The binder covers a largely hydrophobic patch of β-strands on the YlxP-like protein from Eubacteriales, along with the neighbouring C-terminal tail. It is an 81-residue minibinder whose first helix lies across the patch while its third and fourth strands meet the tail.

Target sequence: MVIGIMKVRLFSSDPQSLKDKRRLVKSLVERLKNKFNISVAETGDLDSWNRCELGIACVSNEAAHADSMLATVIRYIENDGWLEVTDYSTELVYMNE

Starting binder: DEENESFVVEFVAAGTTYTLEFDPDTESLTLTEVSPSGEVSTTTRKMSRAKAALITRAIFEQLGGDESASEESLEKLRALQ

A model of the two together, with the target as the first chain:
Amino acid sequence: MVIGIMKVRLFSSDPQSLKDKRRLVKSLVERLKNKFNISVAETGDLDSWNRCELGIACVSNEAAHADSMLATVIRYIENDGWLEVTDYSTELVYMNE
Amino acid sequence: DEENESFVVEFVAAGTTYTLEFDPDTESLTLTEVSPSGEVSTTTRKMSRAKAALITRAIFEQLGGDESASEESLEKLRALQ
Repeated sequence: MVIGIMKVRLFSSDPQSLKDKRRLVKSLVERLKNKFNISVAETGDLDSWNRCELGIACVSNEAAHADSMLATVIRYIENDGWLEVTDYSTELVYMNE
Repeated sequence: DEENESFVVEFVAAGTTYTLEFDPDTESLTLTEVSPSGEVSTTTRKMSRAKAALITRAIFEQLGGDESASEESLEKLRALQ
């Protein structure tokens, strides 16, 4: 069992309130969960009108599959375009014997 | 402090019992698997609580544990968001 983890930092200048930002983030999270077999949580910048941080995880039996899934997810977020990716990083965690 | 809080999540998927436990004293996540035949496998990795929670949610959600989890485990998972 290999866990692919991605942290994504996002920005938008469009929100007029914290409620507006939360609506944009919730919409993105729902689209991600509907499109990909992944788990998503908002992990930072919770009180910012313009920024958010997402933690993304996928479970796989193979490191190459986990890496490919994360690459596909980040491309989707970039092409979606509602929130700008300002930074991201990936990591693999091995939970196997 | 909530950042130093432990958690335990247990569920069954395809006859295997999974237990995920975060210990804040050791900063580690432990996955225990008990097969239908009773074979036990244990894996421990050092990590932050936030990462452990994200991994625990991923394992639970993607292995299909929602239907067989205890109510306590489900409440813990919801709190990890």

Every structure and every effect on binding here is a computational judgement about a predicted interface, not a measurement. Each mutant is made from and compared with the parent, the best design so far. Residues belong to the binder unless labelled as the target's.

## Mutant 1: S41R/R57I

S41, in strand 4, rests against target E97. R57, in helix 1, hydrogen-bonds to the backbone of target V40 but sits near the positively charged target K33. Under S41R/R57I, the interface is predicted to become stronger, and this mutant becomes the parent.

R41 finds no stable partner, and I57 only grazes target S39. Relief of charge repulsion may contribute, though neither substitution is tested alone.

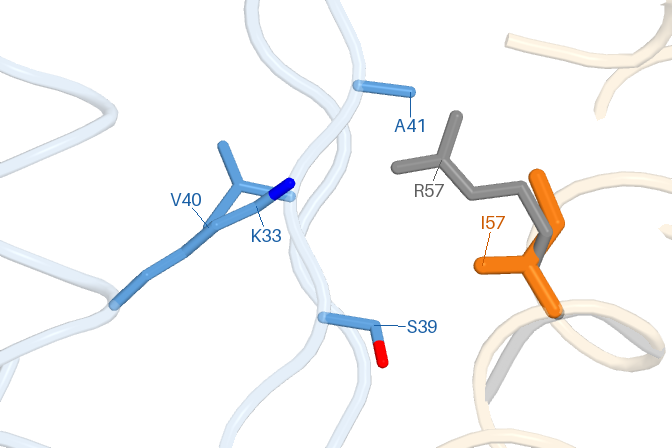
R57I beside target K33, S39, V40 and A41, with the old side chain gray, the new one orange and target residues blue. Throughout, dashed lines are the polar contacts of just the one model drawn; the description keeps to bonds found in a majority of the models.

## Mutant 2: F22Y/K76Q

Neither F22, in strand 2, nor K76, in helix 2, keeps contact with the target. Predicted engagement improves, and both substitutions are carried forward. The new residues also stay off the interface, so contacts do not explain the gain.

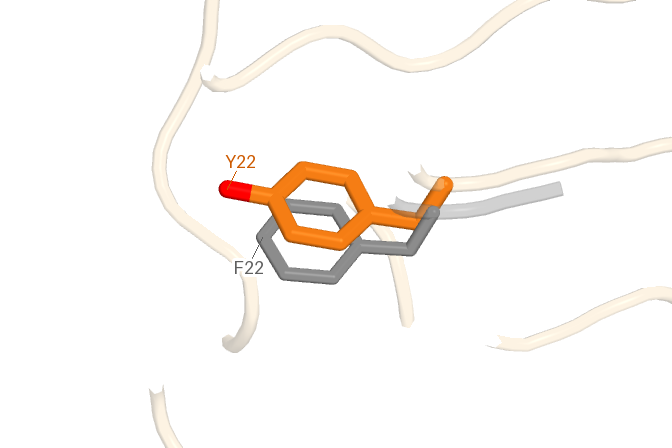
F22Y, with no target residue near enough to draw.

## Mutant 3: R45N/L54F/I55V/L63H

R45, in strand 4, hydrogen-bonds to the backbone of target Y94 and leans on target M95. In helix 1, L54 covers target I5, G55 and A57, I55 covers target I3, I5 and V93, and L63 grazes target M1. The computed verdict is detrimental, so the parent stays.

N45 keeps only the hydrogen bond, F54 trades target I5 for contacts around target S39, V55 reaches only target I3, and H63 meets target M1. Thinner hydrophobic packing may outweigh the added contacts.

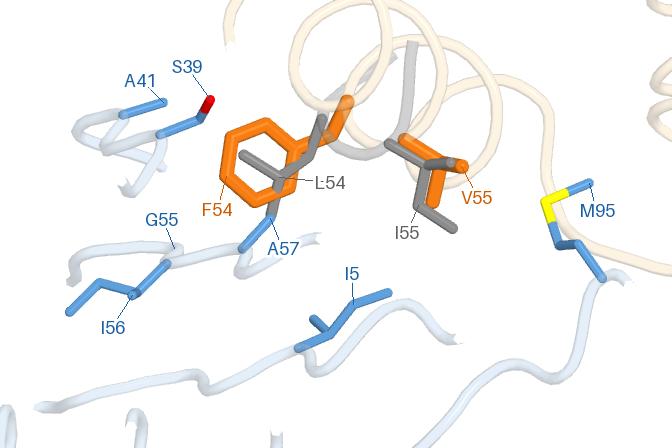
L54F/I55V with target residues including I5, S39, A41 and A57.

## Mutant 4: K51R/I57N

K51, in helix 1, lies against target E91 and forms a salt bridge with it, while I57 brushes target S39. The binder bearing K51R/I57N is expected to stick far worse than the parent.

The salt bridge and the light touch both survive, but I55 loses target V93 and E61 loses its hydrogen bond to target S39. The cost probably lies in these disturbed neighbours.

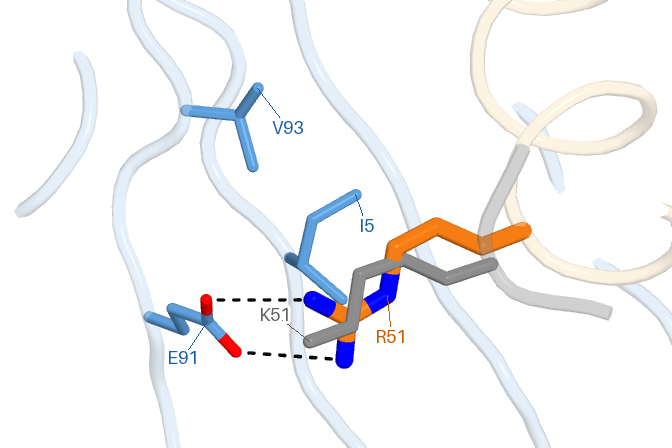
K51R with target I5, E91 and V93.

## Mutant 5: A58I/E61N

In helix 1, A58 lightly touches target S39, A57 and V59, and E61 hydrogen-bonds to target S39. Predicted affinity is greatly diminished.

I58 reaches target I3, I5 and A57, but L54 loses target G55 and A57, and the shorter N61 misses the hydrogen bond. A branched side chain at 58 may prop the helix away from the sheet.

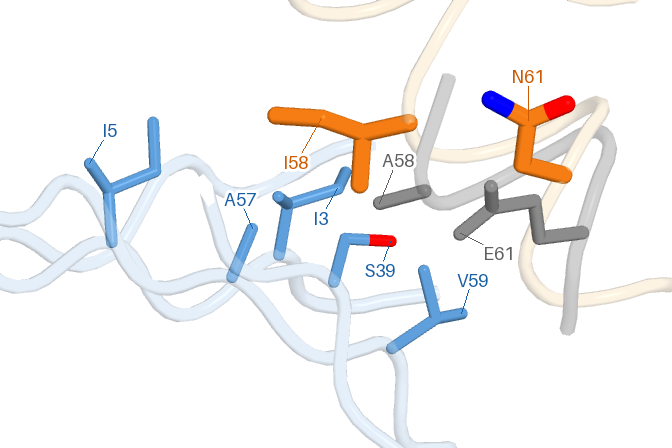
A58I/E61N with target I3, I5, S39, A57 and V59.

## Mutant 6: T43H/L54F/E61Q/Q62G

T43, in strand 4, touches target M95, L54 covers target I5, G55 and A57, and E61 bonds to target S39. Q62 nestles against target N37, I38 and V59, hydrogen-bonding to target S39 and the backbone of target A57 and V59. With these substitutions, the modelled interface becomes much weaker.

H43 adds target N96 and F54 again leaves target I5. Q61 loses its hydrogen bond, and G62 holds nothing. Losing this polar network is a likely cause, and glycine also tends to destabilize helices.

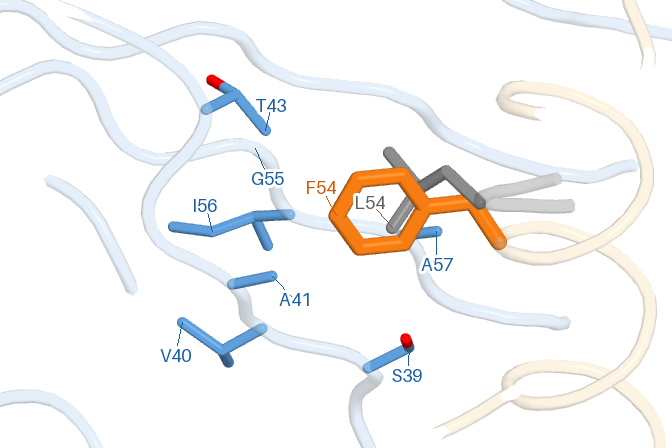
L54F with target residues including S39, A41, G55 and A57.

## Mutant 7: L29E/Q62Y

L29, in strand 3, rests on target M95, and Q62 bonds to target S39, A57 and V59. Predicted engagement falls sharply.

The binder shifts, E29 scarcely reaches target M95, and Y62 meets target M1, V59 and N61 without the original hydrogen bonds. A carboxylate probably suits methionine poorly, and a bulky ring is unlikely to fit glutamine's site.

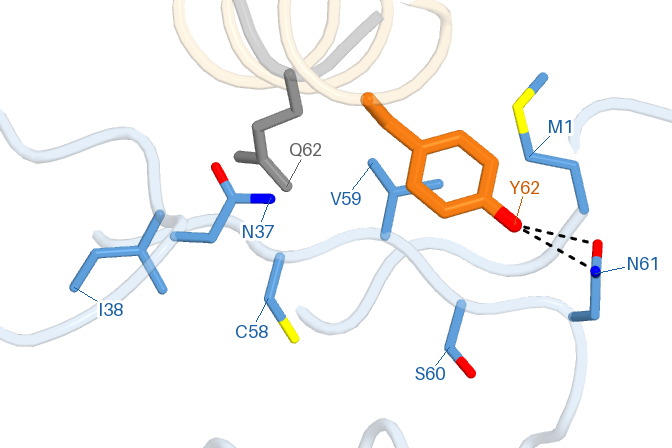
Q62Y with target residues including M1, N37, V59 and N61.

## Mutant 8: L29V/I55K

L29 contacts target M95, and I55 sits among target I3, I5 and V93. The computed verdict is strongly detrimental.

The binder cannot be placed reliably, so its new contacts are unknown. Burying lysine's charge among hydrophobic side chains is a plausible cause, though L29V may contribute.

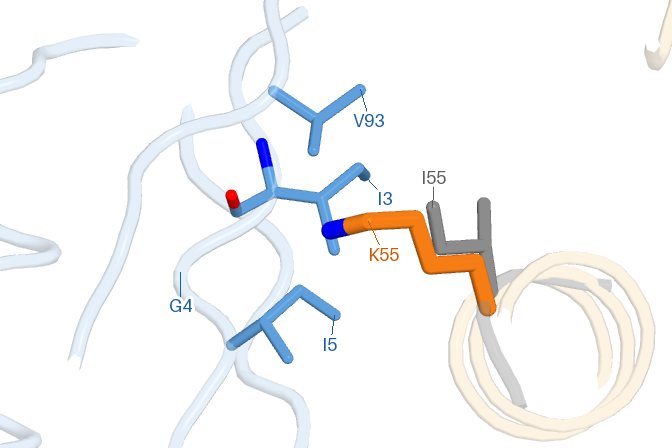
I55K laid onto the parent's pose, with target I3, G4, I5 and V93.

## Mutant 9: R45K/I57R

R45 holds the backbone of target Y94 and lies along target M95, while I57 grazes target S39. This mutant is predicted to stick less well than the parent.

K45 barely reaches either partner, and the restored R57 only skims target S39, V40 and A41. Lysine may lack the reach needed at 45, and reversing part of mutant 1 may also cost something.

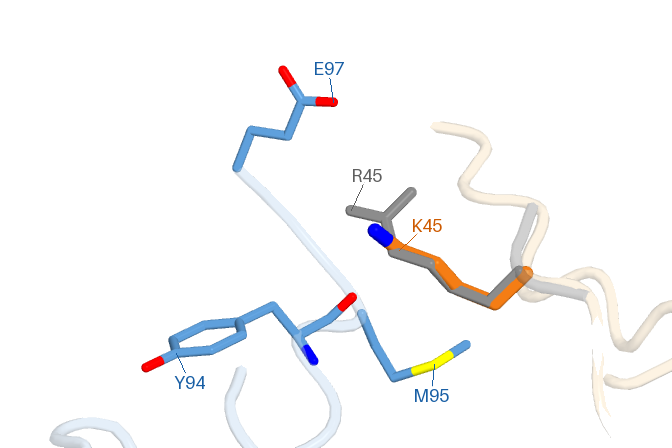
R45K with target Y94, M95 and E97.

## Mutant 10: L31I/E61N

L31, in strand 3, spans target M1 and M95, and E61 bonds to target S39. Computed affinity drops far below the parent's.

I31 keeps only target M95, and N61 has no lasting contact. As in mutant 5, asparagine appears too short for the hydrogen bond, although neither mutant isolates it.

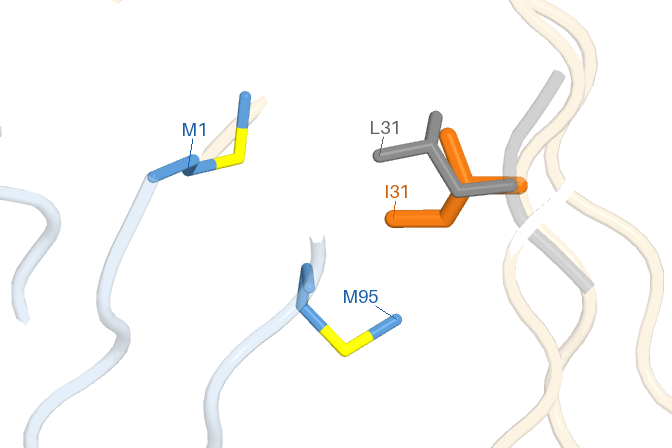
L31I with target M1 and M95.

## Mutant 11: M47S/I55V

M47, in a loop, brushes target V93, while I55 contacts target I3, I5 and V93. Under M47S/I55V, the interface is expected to weaken.

S47 leaves the target, and V55 keeps only target I3 and I5. Shrinking both side chains probably leaves target V93 poorly covered.

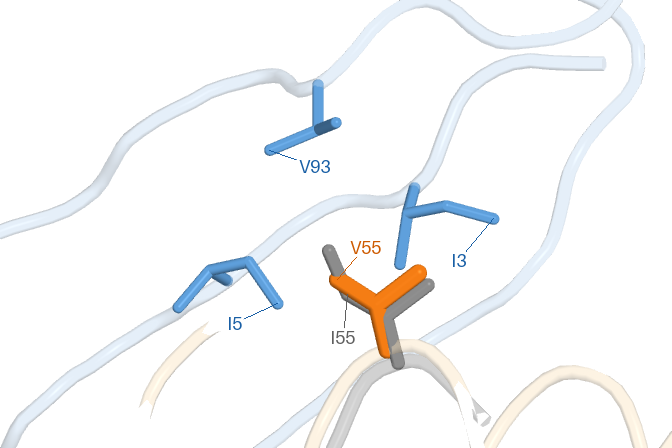
I55V with target I3, I5 and V93.

## Mutant 12: V40T/R45K/Q62N/E71K

V40, in strand 4, and E71, in helix 2, lie off the interface. R45 engages target Y94 and M95, and Q62 bonds to target S39, A57 and V59. Modelled engagement is reduced.

T40 and K71 stay clear of the target, K45 keeps just its backbone bond, and N62 merely touches target V59. The amide is preserved at 62, but a chain one carbon shorter apparently cannot deliver it.

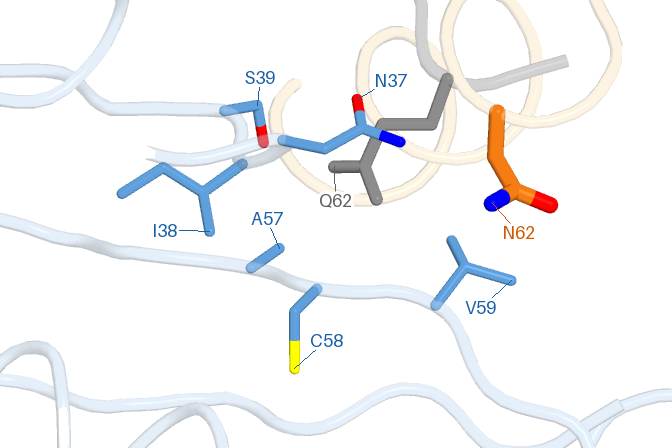
Q62N with target N37, I38, S39, A57, C58 and V59.

## Mutant 13: R45H/Q62M

R45 meets target Y94 and M95, while Q62 links target S39 with the backbone of target A57 and V59. The pair is predicted to be highly detrimental.

H45 preserves both of arginine's contacts, whereas M62 only rests on target V59. This points toward position 62, where methionine has the length but lacks the amide.

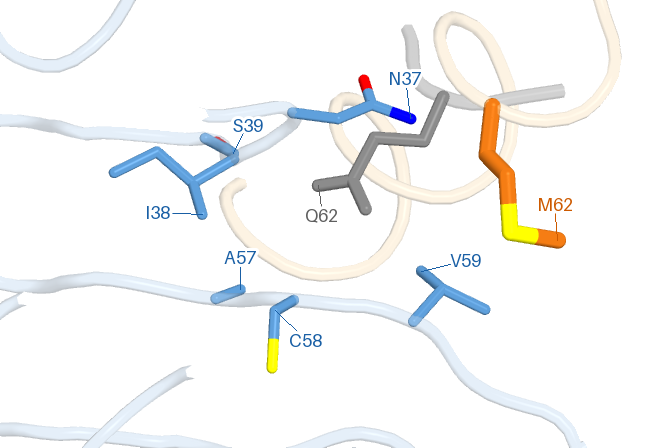
Q62M with target N37, I38, S39, A57, C58 and V59.

## Mutant 14: Y18H/E33A/M47W/K51R

Y18 in strand 2, E33 in strand 3 and M47 lightly touch target M1, M95 and V93, respectively, and K51 pairs with target E91. The resulting binder is expected to hold the target far less well than the parent.

H18 loses contact, A33 grazes target N96, W47 covers target V93 and M95, and R51 keeps the salt bridge. However, the binder moves, parting I55 from target V93 and breaking the E61 hydrogen bond. Tryptophan may crowd the site, but mutant 4 shares both losses, which also casts suspicion on K51R.

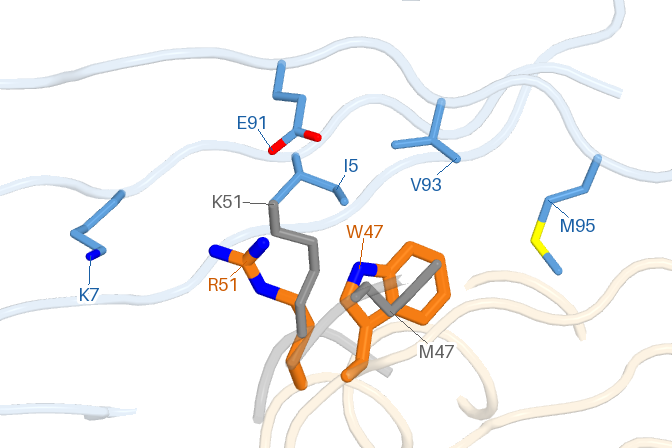
M47W/K51R with target I5, K7, E91, V93 and M95.

## Mutant 15: S6P/V12E

S6, in a loop, and V12, in strand 1, have no stable target partners. Predicted affinity is roughly retained, and the parent stays. Neither new residue engages the target, which probably explains the tolerance.

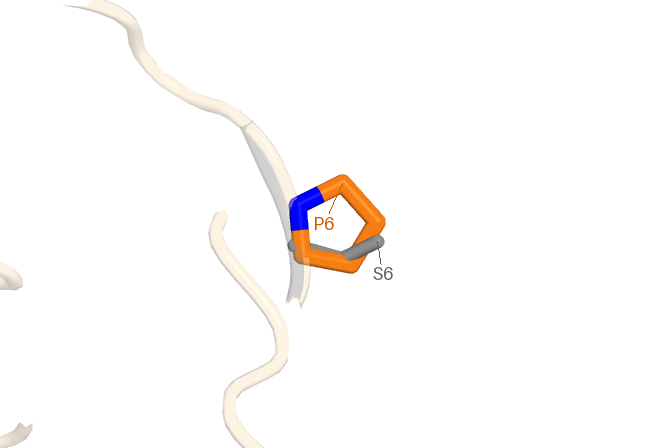
S6P, with no target residue near enough to draw.

## Mutant 16: T43I/I59M

T43 touches target M95, and I59, in helix 1, covers target M1 and I3. The modelled interface becomes neither clearly stronger nor weaker, so the parent stays.

I43 adds target N96, M59 gives up target I3, and L31 loses target M1. The gains and losses may cancel.

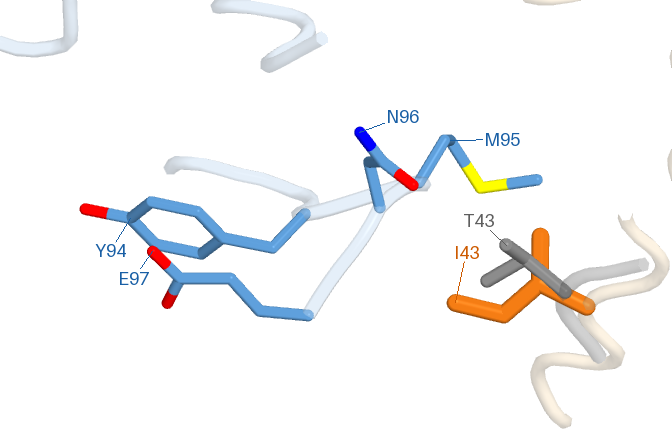
T43I with target Y94, M95, N96 and E97.

## Mutant 17: S6P/T43E/D66E/L77Y

T43 rests on target M95, while loop residues S6 and D66 and helix 2 residue L77 lie off the interface. The computed verdict is beneficial, and this mutant becomes the parent.

Of the new residues, only E43 contacts the target, through hydrogen bonds involving its own backbone and that of target N96. L31, E33 and R41 also gain bonds to target N96. A better-secured tail probably explains the gain, though T43E is not tested alone.

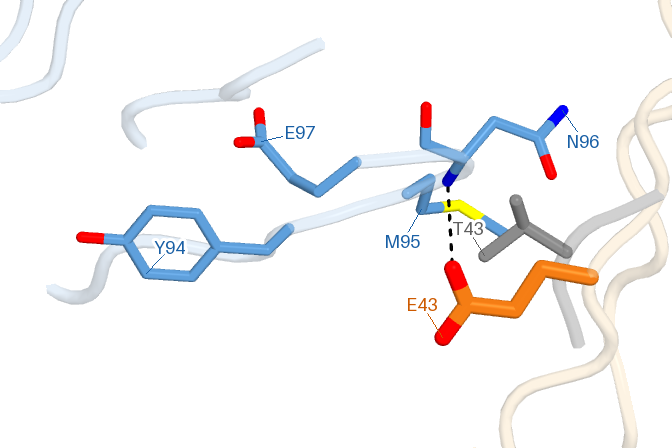
T43E with target Y94, M95, N96 and E97.

## Mutant 18: L31T/R41H

L31 contacts target M1 and M95, and both L31 and R41 now touch and hydrogen-bond to target N96. The binder bearing L31T/R41H is predicted to stick worse than the parent.

T31 still bonds to target N96 but loses target M1. H41 touches target N96 without bonding, and the backbones of T42 and E43 release it too, suggesting a looser hold on the tail.

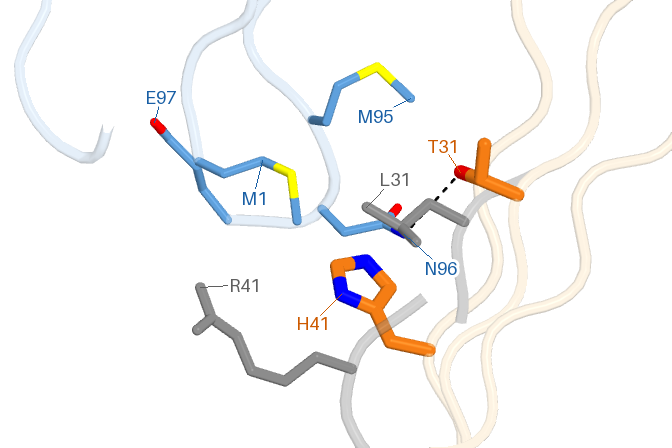
L31T/R41H with target M1, M95, N96 and E97.

## What the predictions favor

Mutant 17 is the best design overall, with a confidently modelled interface and far better predicted binding than the start. It carries S6P/F22Y/S41R/T43E/R57I/D66E/K76Q/L77Y.

Final binder: DEENEPFVVEFVAAGTTYTLEYDPDTESLTLTEVSPSGEVRTETRKMSRAKAALITIAIFEQLGGEESASEESLEQYRALQ

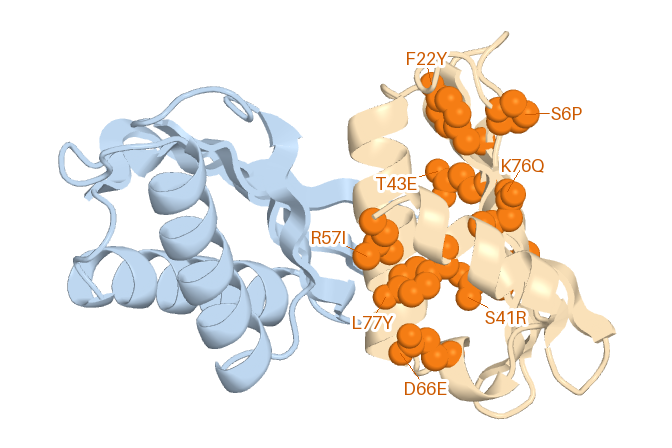
The final complex, with the target pale blue, the binder pale orange and side chains that differ from the start as orange spheres.

On helix 1, the predictions favor aliphatic side chains that fit the target's sheet: L54 and a small A58 over target A57, I55 against target I3, I5 and V93, and isoleucine or possibly methionine at 59 beside target M1. Around this core they favor polar residues of the right length: Q62 bonding to target S39 and nearby backbone, E61 reaching the same serine, and K51 pairing with target E91.

On the strands, they favor L29 and L31 around target M95, R45 on the backbone of target Y94, and hydrogen bonds to target N96 from L31, E33, R41, T42 and E43, many made by backbone atoms.

Because the substitutions come in groups, individual warnings are inferences. The predictions argue against replacing Q62, shortening E61, shrinking or charging I55, adding bulk at 54 or 58, using arginine at 51 or 57, and making 29 or 31 polar. Even conservative swaps deserve caution where a contact depends on side-chain length.